Shaping a small binder for a Streptomyces acyl carrier protein

The target is an acyl carrier protein from Streptomyces, a member of the family that holds growing chains during fatty acid and polyketide synthesis.

Target sequence: MSTQQTKSTAEGTEAAHLDQVLAIVRAALGKPGLTPDDEVMDYGGTSLSVVLILSKLKNELGLGVDLRALDGSVTARSLVRASR

The site centers on the target's helical stretch from Ser47 to Asn59, with Met41, Leu67, Arg68 and the loop from Leu70 to Val74 nearby. The binder is a helical miniprotein of 64 residues.

Starting binder: SSIRGIARELLKDYTLDELKTEPSAIIEHYVNELAGEGVAPEIIRETVSDLIDLVVEEREAELQ

Structure prediction before any mutation:
């Protein structure tokens, strides 16, 4: 069954990817309780973990994050919104 | 927490000149540090290269 539904594309796409992205971010930081709006750099994020997160989003989910589209913060939610 | 936060983290270990003139060594450092995480090295290289380019751009804009 396709994950592409006729619901609002932006809302449905964000919801579909957010759990997957959040799992990658949580694992990369070792913070299983991290919320979608928690700032990665405030919860132990480093340049190494950011590279890992971005690389896994591409490798595992096929999501390329447009770094120039990040709106002020690096969170699971902002990564989803900045991805294609 | 923004691209500026990422820039500060990268520049802790590297000068702006090193990021601009010797990115390959820095890129391979990240590839080596992330070996075994299950990501193809080519994806890591692309990610780091794009990040370095963005960080250099943002840092130079801040110095203007």
């Amino acid at each position: 069954m396709s994950t592409q539904q006729t619901k609002s594309t932006a809302e449905g796409t964000e919801a579909a990817h957010l759990d997957q992205v959040l799992a990658i971010v949580r694992a990369a930081l070792g913070k299983p309780g991290l919320t979608p709006d928690d700032e990665v750099m405030d919860y132990g994020g480093t340049s190494l973990s950011v590279v890992l997160i971005l690389s896994k989003l591409k490798n595992e989910l096929g999501l390329g994050v447009d770094l120039r589209a990040l709106d002020g913060s690096v969170t699971a939610r902002s990564l989803v919104r900045a991805s294609r | 927490s923004s691209i500026r936060g990422i820039a500060r983290e990268l520049l802790k270990d590297y000068t702006l000149d090193e990021l601009k003139t010797e990115p390959s060594a820095i890129i391979e450092h990240y590839v080596n540090e992330l070996a075994g995480e299950g990501v193809a090295p080519e994806i890591i290289r692309e990610t780091v290269s794009d990040l370095i380019d963005l960080v250099v751009e943002e840092r130079e804009a801040e110095l203007q």

All structures and outcomes here are computed, and none comes from an experiment. Each candidate is made from the working design, the best so far, and compared with it. Substitutions are always in the binder and are carried forward only when predicted to improve it.

1. Binder Gly5, in helix 1, has no steady target contact, and loop residue Glu37 lies against target Leu52. Is it true that G5S/E37Q would leave binding unaffected? Prediction: Yes, essentially unaffected. Ser5 brushes target Met41 and Val74, and Gln37 still meets Leu52, a contact that apparently needs no charge. The starting binder remains the working design.

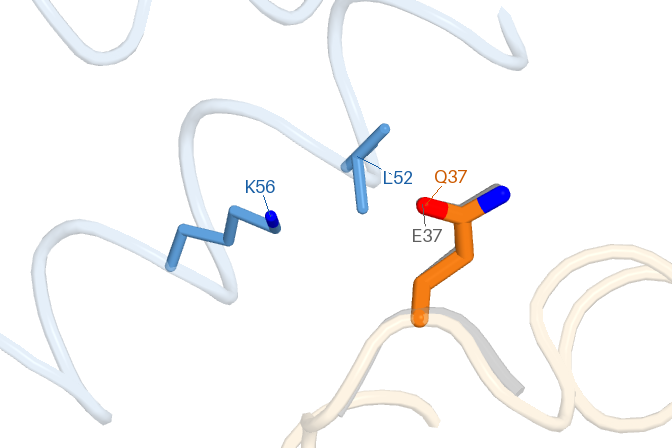
E37Q near target Leu52 and Lys56, with the old side chain gray, the new one orange and target residues blue. Throughout, dashed lines are the polar contacts of just the one model drawn; a bond that most other predictions lack is treated as absent in the text.

2. Binder Leu34, in helix 3, rests on target Leu48, Val51 and Leu52, while Val48, in helix 4, meets target Val51. Does L34I/V48L give tighter, looser or the same binding? Prediction: Looser. The binder's new Leu48 keeps its contact, but Ile34 reaches only target Leu48. Branching nearer the backbone may cover this hydrophobic patch less well, though either substitution could be responsible.

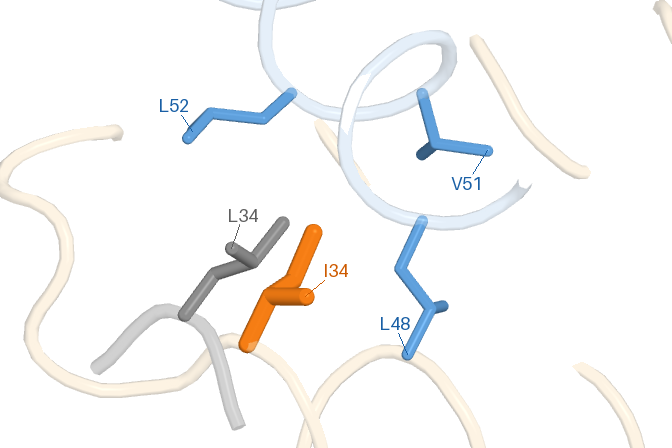
L34I beside target Leu48, Val51 and Leu52.

3. Binder Ile44, in helix 4, only grazes target Val51 and Ser55. Would I44V make a stronger or a weaker candidate? Prediction: Neither; it seems equivalent. Valine grazes the same residues, so the missing methyl group probably does little at the interface.

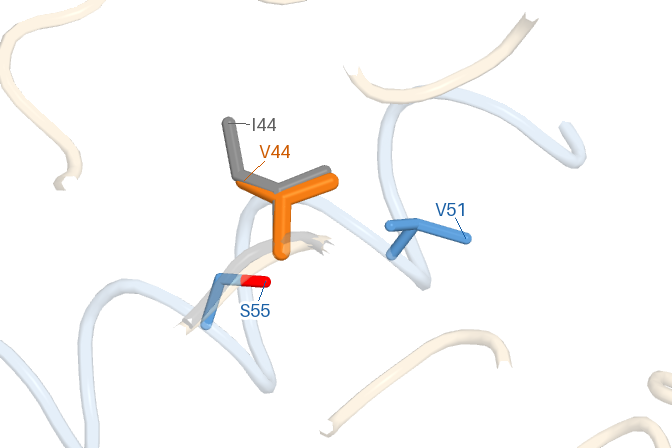
I44V near target Val51 and Ser55.

4. Binder Glu57, in helix 4, forms a salt bridge with target Arg68. Does E57A help or harm binding? Prediction: Neither, really. Ala57 has no steady target contact, which suggests the bridge is dispensable. Exposed ion pairs often add little because water solvates the separate charges well.

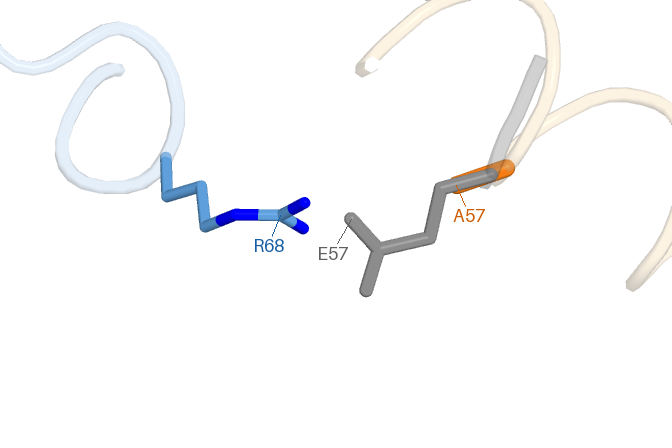
E57A near target Arg68.

5. Binder Glu33, in helix 3, touches target Leu48. Thr47, in helix 4, lies on target Val51 and Leu54 and hydrogen-bonds to Ser55. With E33A/T47I, would the binder hold on more firmly? Prediction: Yes, more firmly. Ala33 keeps its contact, and Ile47 sits against target Leu54 and Ser55 without the hydrogen bond. Less polar side chains plausibly suit this largely hydrophobic face, though this candidate cannot divide the credit. It becomes the working design.

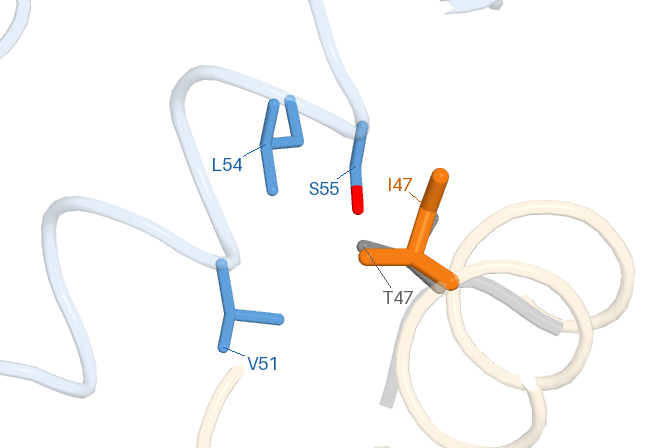
T47I beside target Val51, Leu54 and Ser55.

6. Binder Ile43, in helix 4, nestles against target Ser55, Lys58 and Asn59. Is it true that I43L would leave binding unaffected? Prediction: No, binding would drop. Leu43 meets the same residues, while the binder's helix 1 loses contact with target Met41, Ser47 and Leu70. The local contacts do not explain the drop, but side-chain shape may affect how the whole binder sits.

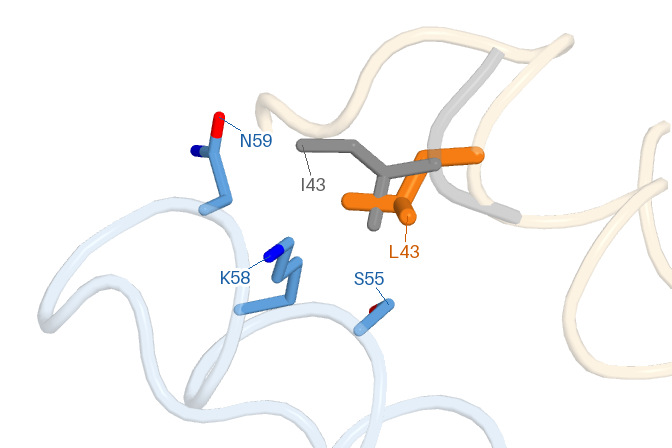
I43L beside target Ser55, Lys58 and Asn59.

7. Binder Leu10, in helix 1, touches target Ser47 and Val51, and Ile43 adjoins target Ser55, Lys58 and Asn59. What is the verdict on L10H/I43T: tighter, looser or the same? Prediction: Much looser. His10 keeps only Ser47. Thr43 retains its neighbors and hydrogen-bonds to Asn59, but binder Gly38 loses its backbone bond to that residue. Either substitution may give up useful hydrophobic packing.

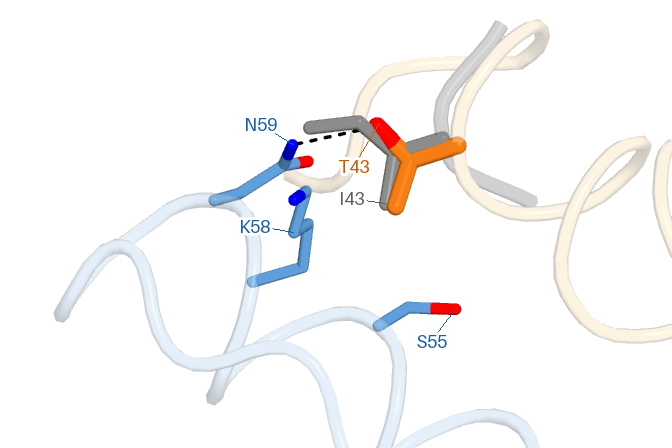
I43T beside target Ser55, Lys58 and Asn59.

8. Binder Ala33 rests against target Leu48. Would A33F be a stronger or a weaker candidate? Prediction: Weaker, it seems. The ring finds no partner beyond Leu48, and binder Ile3, Ile6 and Leu10 each lose some target contact. The added bulk may nudge the binder out of its preferred position.

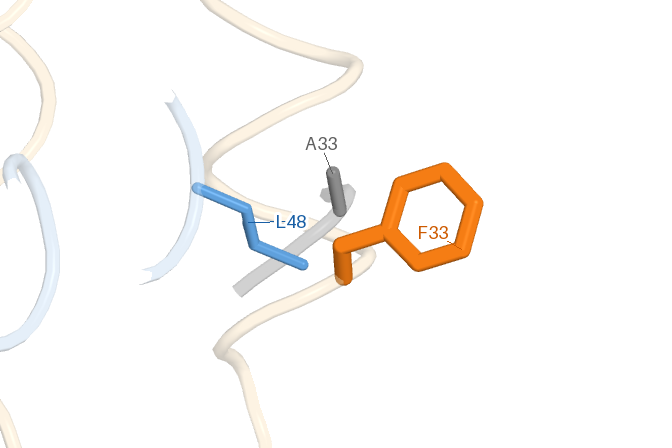
A33F beside target Leu48.

9. Binder Ile47 lies against target Leu54 and Ser55. Does I47L help or harm binding? Prediction: It harms. Leu47 keeps those partners and also reaches target Val51 and Leu67, so the contacts alone do not account for the result. Isoleucine's shape may simply fit better.

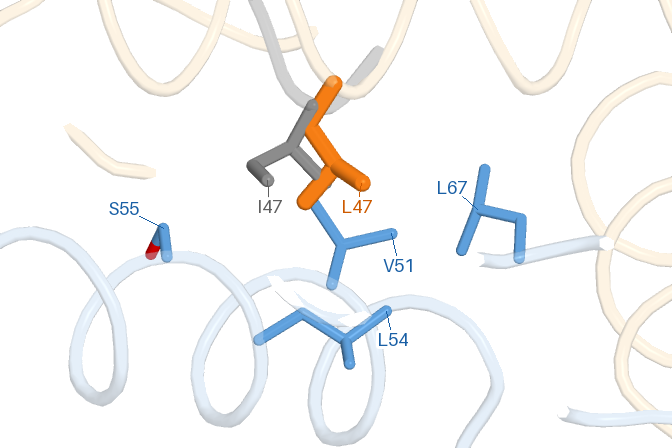
I47L among target Val51, Leu54, Ser55 and Leu67.

10. Binder Leu10 meets target Ser47 and Val51, and Leu34 covers target Leu48, Val51 and Leu52. Would L10I/L34Y give a firmer hold? Prediction: No, about as firm as before. Ile10 keeps only Ser47, whereas Tyr34 covers the whole patch and hydrogen-bonds to the backbone of target Leu48. Both may be tolerated, or a gain may offset a loss. Neither is kept.

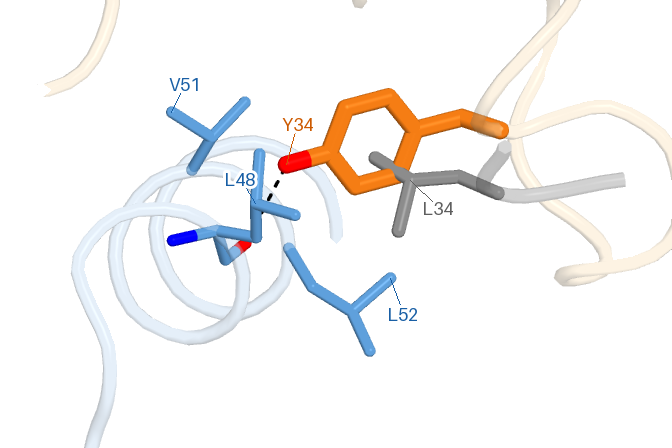
L34Y beside target Leu48, Val51 and Leu52.

11. Binder Glu57 pairs with target Arg68. Is it true that E57R would leave binding unaffected? Prediction: No, binding would drop. Arg57 lies against Arg68, bringing positive charges together, and binder Ile6 and Leu10 lose contact with target Ser47. Since alanine is tolerated here, repulsion is a likelier cause than the missing salt bridge.

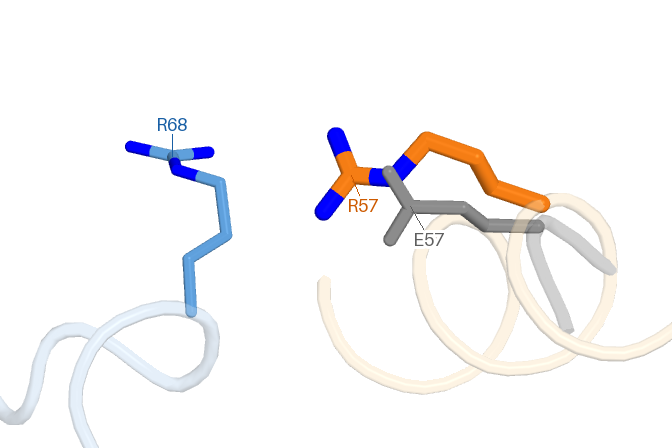
E57R near target Arg68, with the old binder laid onto the new pose.

12. Binder Ile43 is flanked by target Ser55, Lys58 and Asn59. Is binding with I43M tighter, looser or the same? Prediction: Much looser. Met43 loses Ser55, although binder Glu46 gains a salt bridge to target Lys58. Together with the leucine result, this suggests that hydrophobicity is not enough and that isoleucine's compact shape matters.

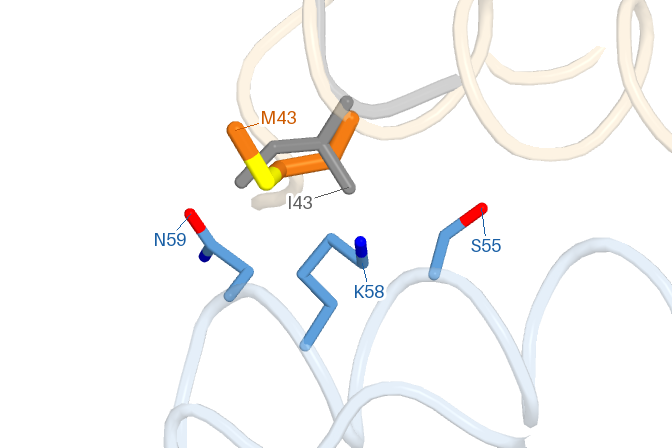
I43M near target Ser55, Lys58 and Asn59.

13. In helix 4, binder Ile47 touches target Leu54 and Ser55, and the binder's own Leu54 leans on target Arg68. Would I47E/L54E be a stronger or a weaker candidate? Prediction: Far weaker, it seems. The binder shifts position, Glu47 keeps only Ser55, and Glu54 has no steady contact, even with Arg68. Carboxylates are costly to bury and probably make poor replacements for this packing, though the effects of the two cannot be separated.

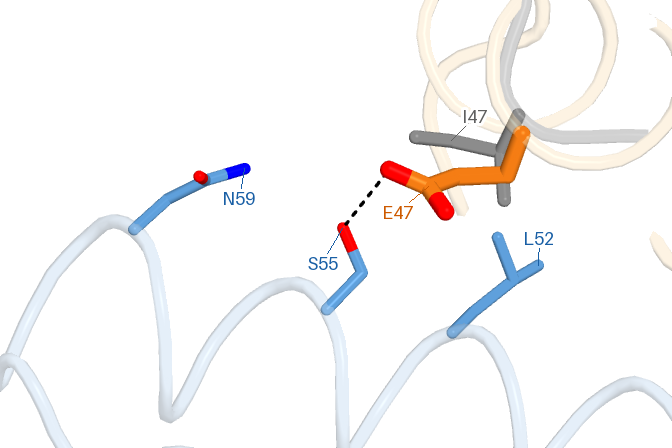
I47E near target Leu52, Ser55 and Asn59, with the old binder laid onto the new pose.

14. Binder Arg4, in helix 1, makes only glancing contact with target Arg68. Does R4W help or harm binding? Prediction: It helps. Trp4 likewise just brushes Arg68, and binder Glu9 gains contact with target Ser47. The contacts explain little, but removing a positive charge near Arg68 may be useful. The working design now carries R4W/E33A/T47I.

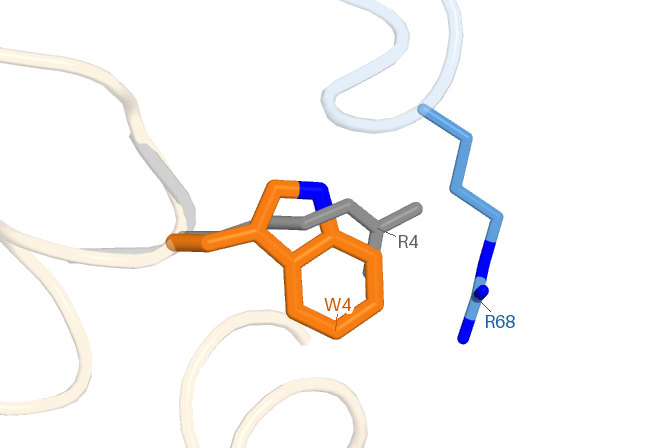
R4W near target Arg68.

15. Binder Ser1 touches target Met41 and hydrogen-bonds through its backbone to target Glu39 and Val74. Ile3, in helix 1, rests on target Leu67 and Leu70. With S1R/I3Y, would the binder hold on more firmly? Prediction: No, far less firmly. Arg1 has no steady contact, and Tyr3 leaves the leucines and merely skims target Asp71 and Gly72. One or both larger side chains probably dislodge the binder's N-terminal end.

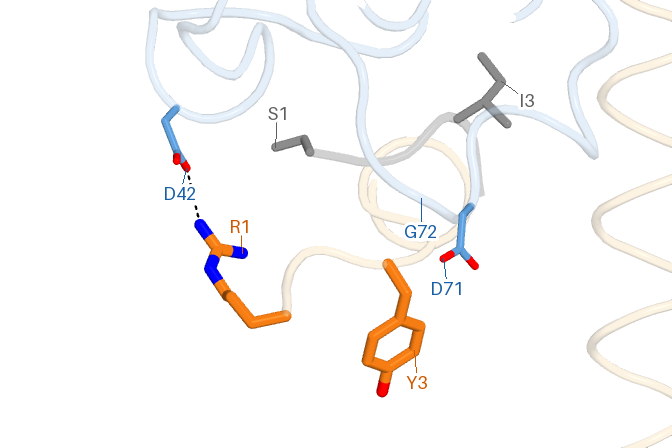
S1R/I3Y near target Asp42, Asp71 and Gly72, with the old binder laid onto the new pose.

16. Binder Ile47 adjoins target Leu54 and Ser55. Is it true that I47T, a return to the starting residue, would leave binding unaffected? Prediction: No, binding would drop sharply. Thr47 regains target Val51 and the hydrogen bond to Ser55, but binder Ser1 loses its hold on target Glu39, Met41 and Val74. This reversal isolates position 47 and suggests that isoleucine's packing is worth more than the hydrogen bond.

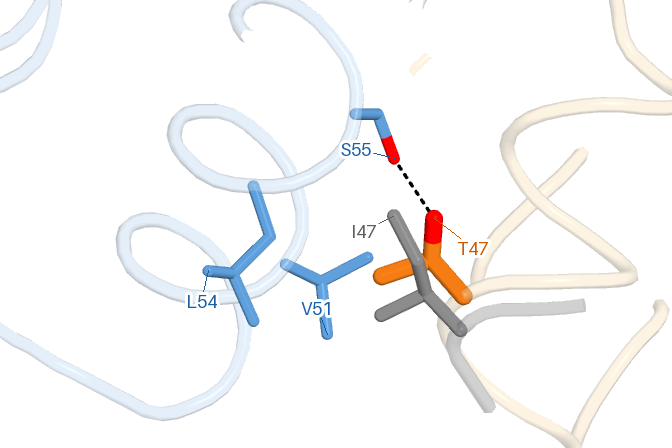
I47T beside target Val51, Leu54 and Ser55.

17. Binder Ile47 again starts against target Leu54 and Ser55. What is the verdict on I47Q: tighter, looser or the same? Prediction: Looser. Gln47 touches the same residues, while binder Ser1 loses its contacts. A flexible, polar side chain probably fills this spot less well than isoleucine.

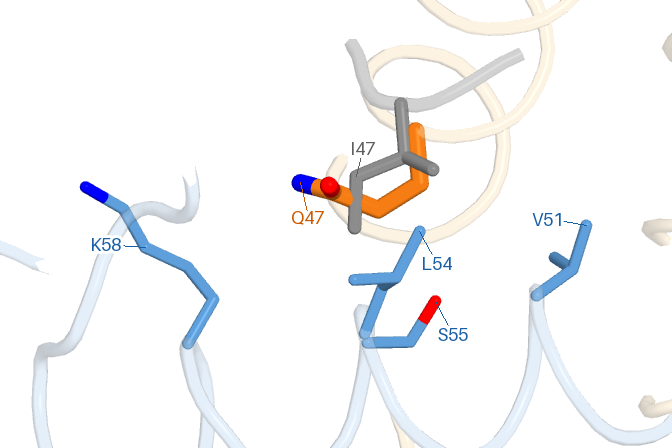
I47Q among target Val51, Leu54, Ser55 and Lys58.

18. Binder Ser1 lies on target Met41, its backbone bonded to target Glu39 and Val74. Would S1H be a stronger or a weaker candidate? Prediction: Neither; it seems equivalent. His1 preserves all of this and adds a side-chain hydrogen bond to Glu39. The backbone probably does most of the work here, and the substitution is not kept.

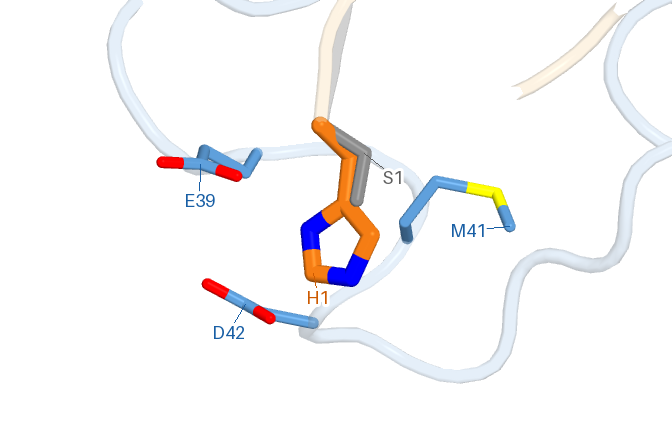
S1H near target Glu39, Met41 and Asp42.

The best design overall is candidate 14, carrying R4W/E33A/T47I. It is predicted to bind far better than the starting binder, and its modelled interface is confident.

Final binder: SSIWGIARELLKDYTLDELKTEPSAIIEHYVNALAGEGVAPEIIREIVSDLIDLVVEEREAELQ

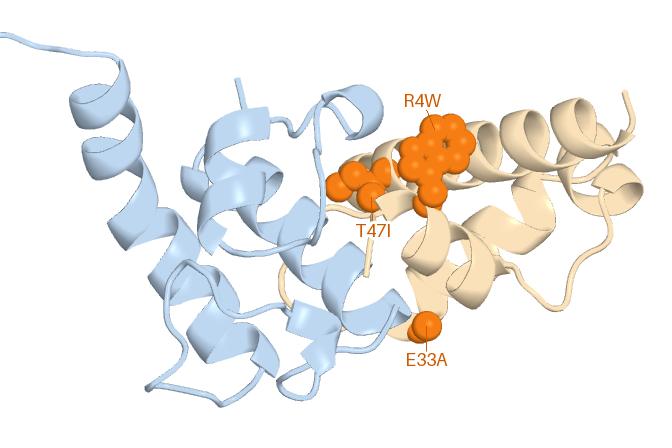
The final complex, with the target pale blue, the binder pale orange and the side chains that differ from the start as orange spheres.

What does this target want from a binder? The predictions favor closely fitted hydrophobic side chains along its central helix. The clearest preferences are for binder Ile43, against target Ser55, Lys58 and Asn59, and Ile47, against target Leu54 and Ser55. Even leucine fares worse at both. Binder position 34 appears to need a side chain spanning target Leu48, Val51 and Leu52, as leucine and tyrosine do, while position 33 favors alanine over phenylalanine.

Around this core, the modelled interface uses binder Ile3, Ile6, Leu10, Leu51 and Leu54 for hydrophobic packing, though none is tested alone. Backbone hydrogen bonds come from binder position 1, where serine or histidine serves, and from the loop at positions 37 to 40. Near target Arg68, the predictions favor tryptophan over arginine at binder position 4, and glutamate or alanine over arginine at 57.

They argue against positive charge beside Arg68, polar replacements for Ile43 or Ile47, and changes that lift the binder's N-terminal end off the target. An extra hydrogen bond or salt bridge does not by itself bring better predicted binding.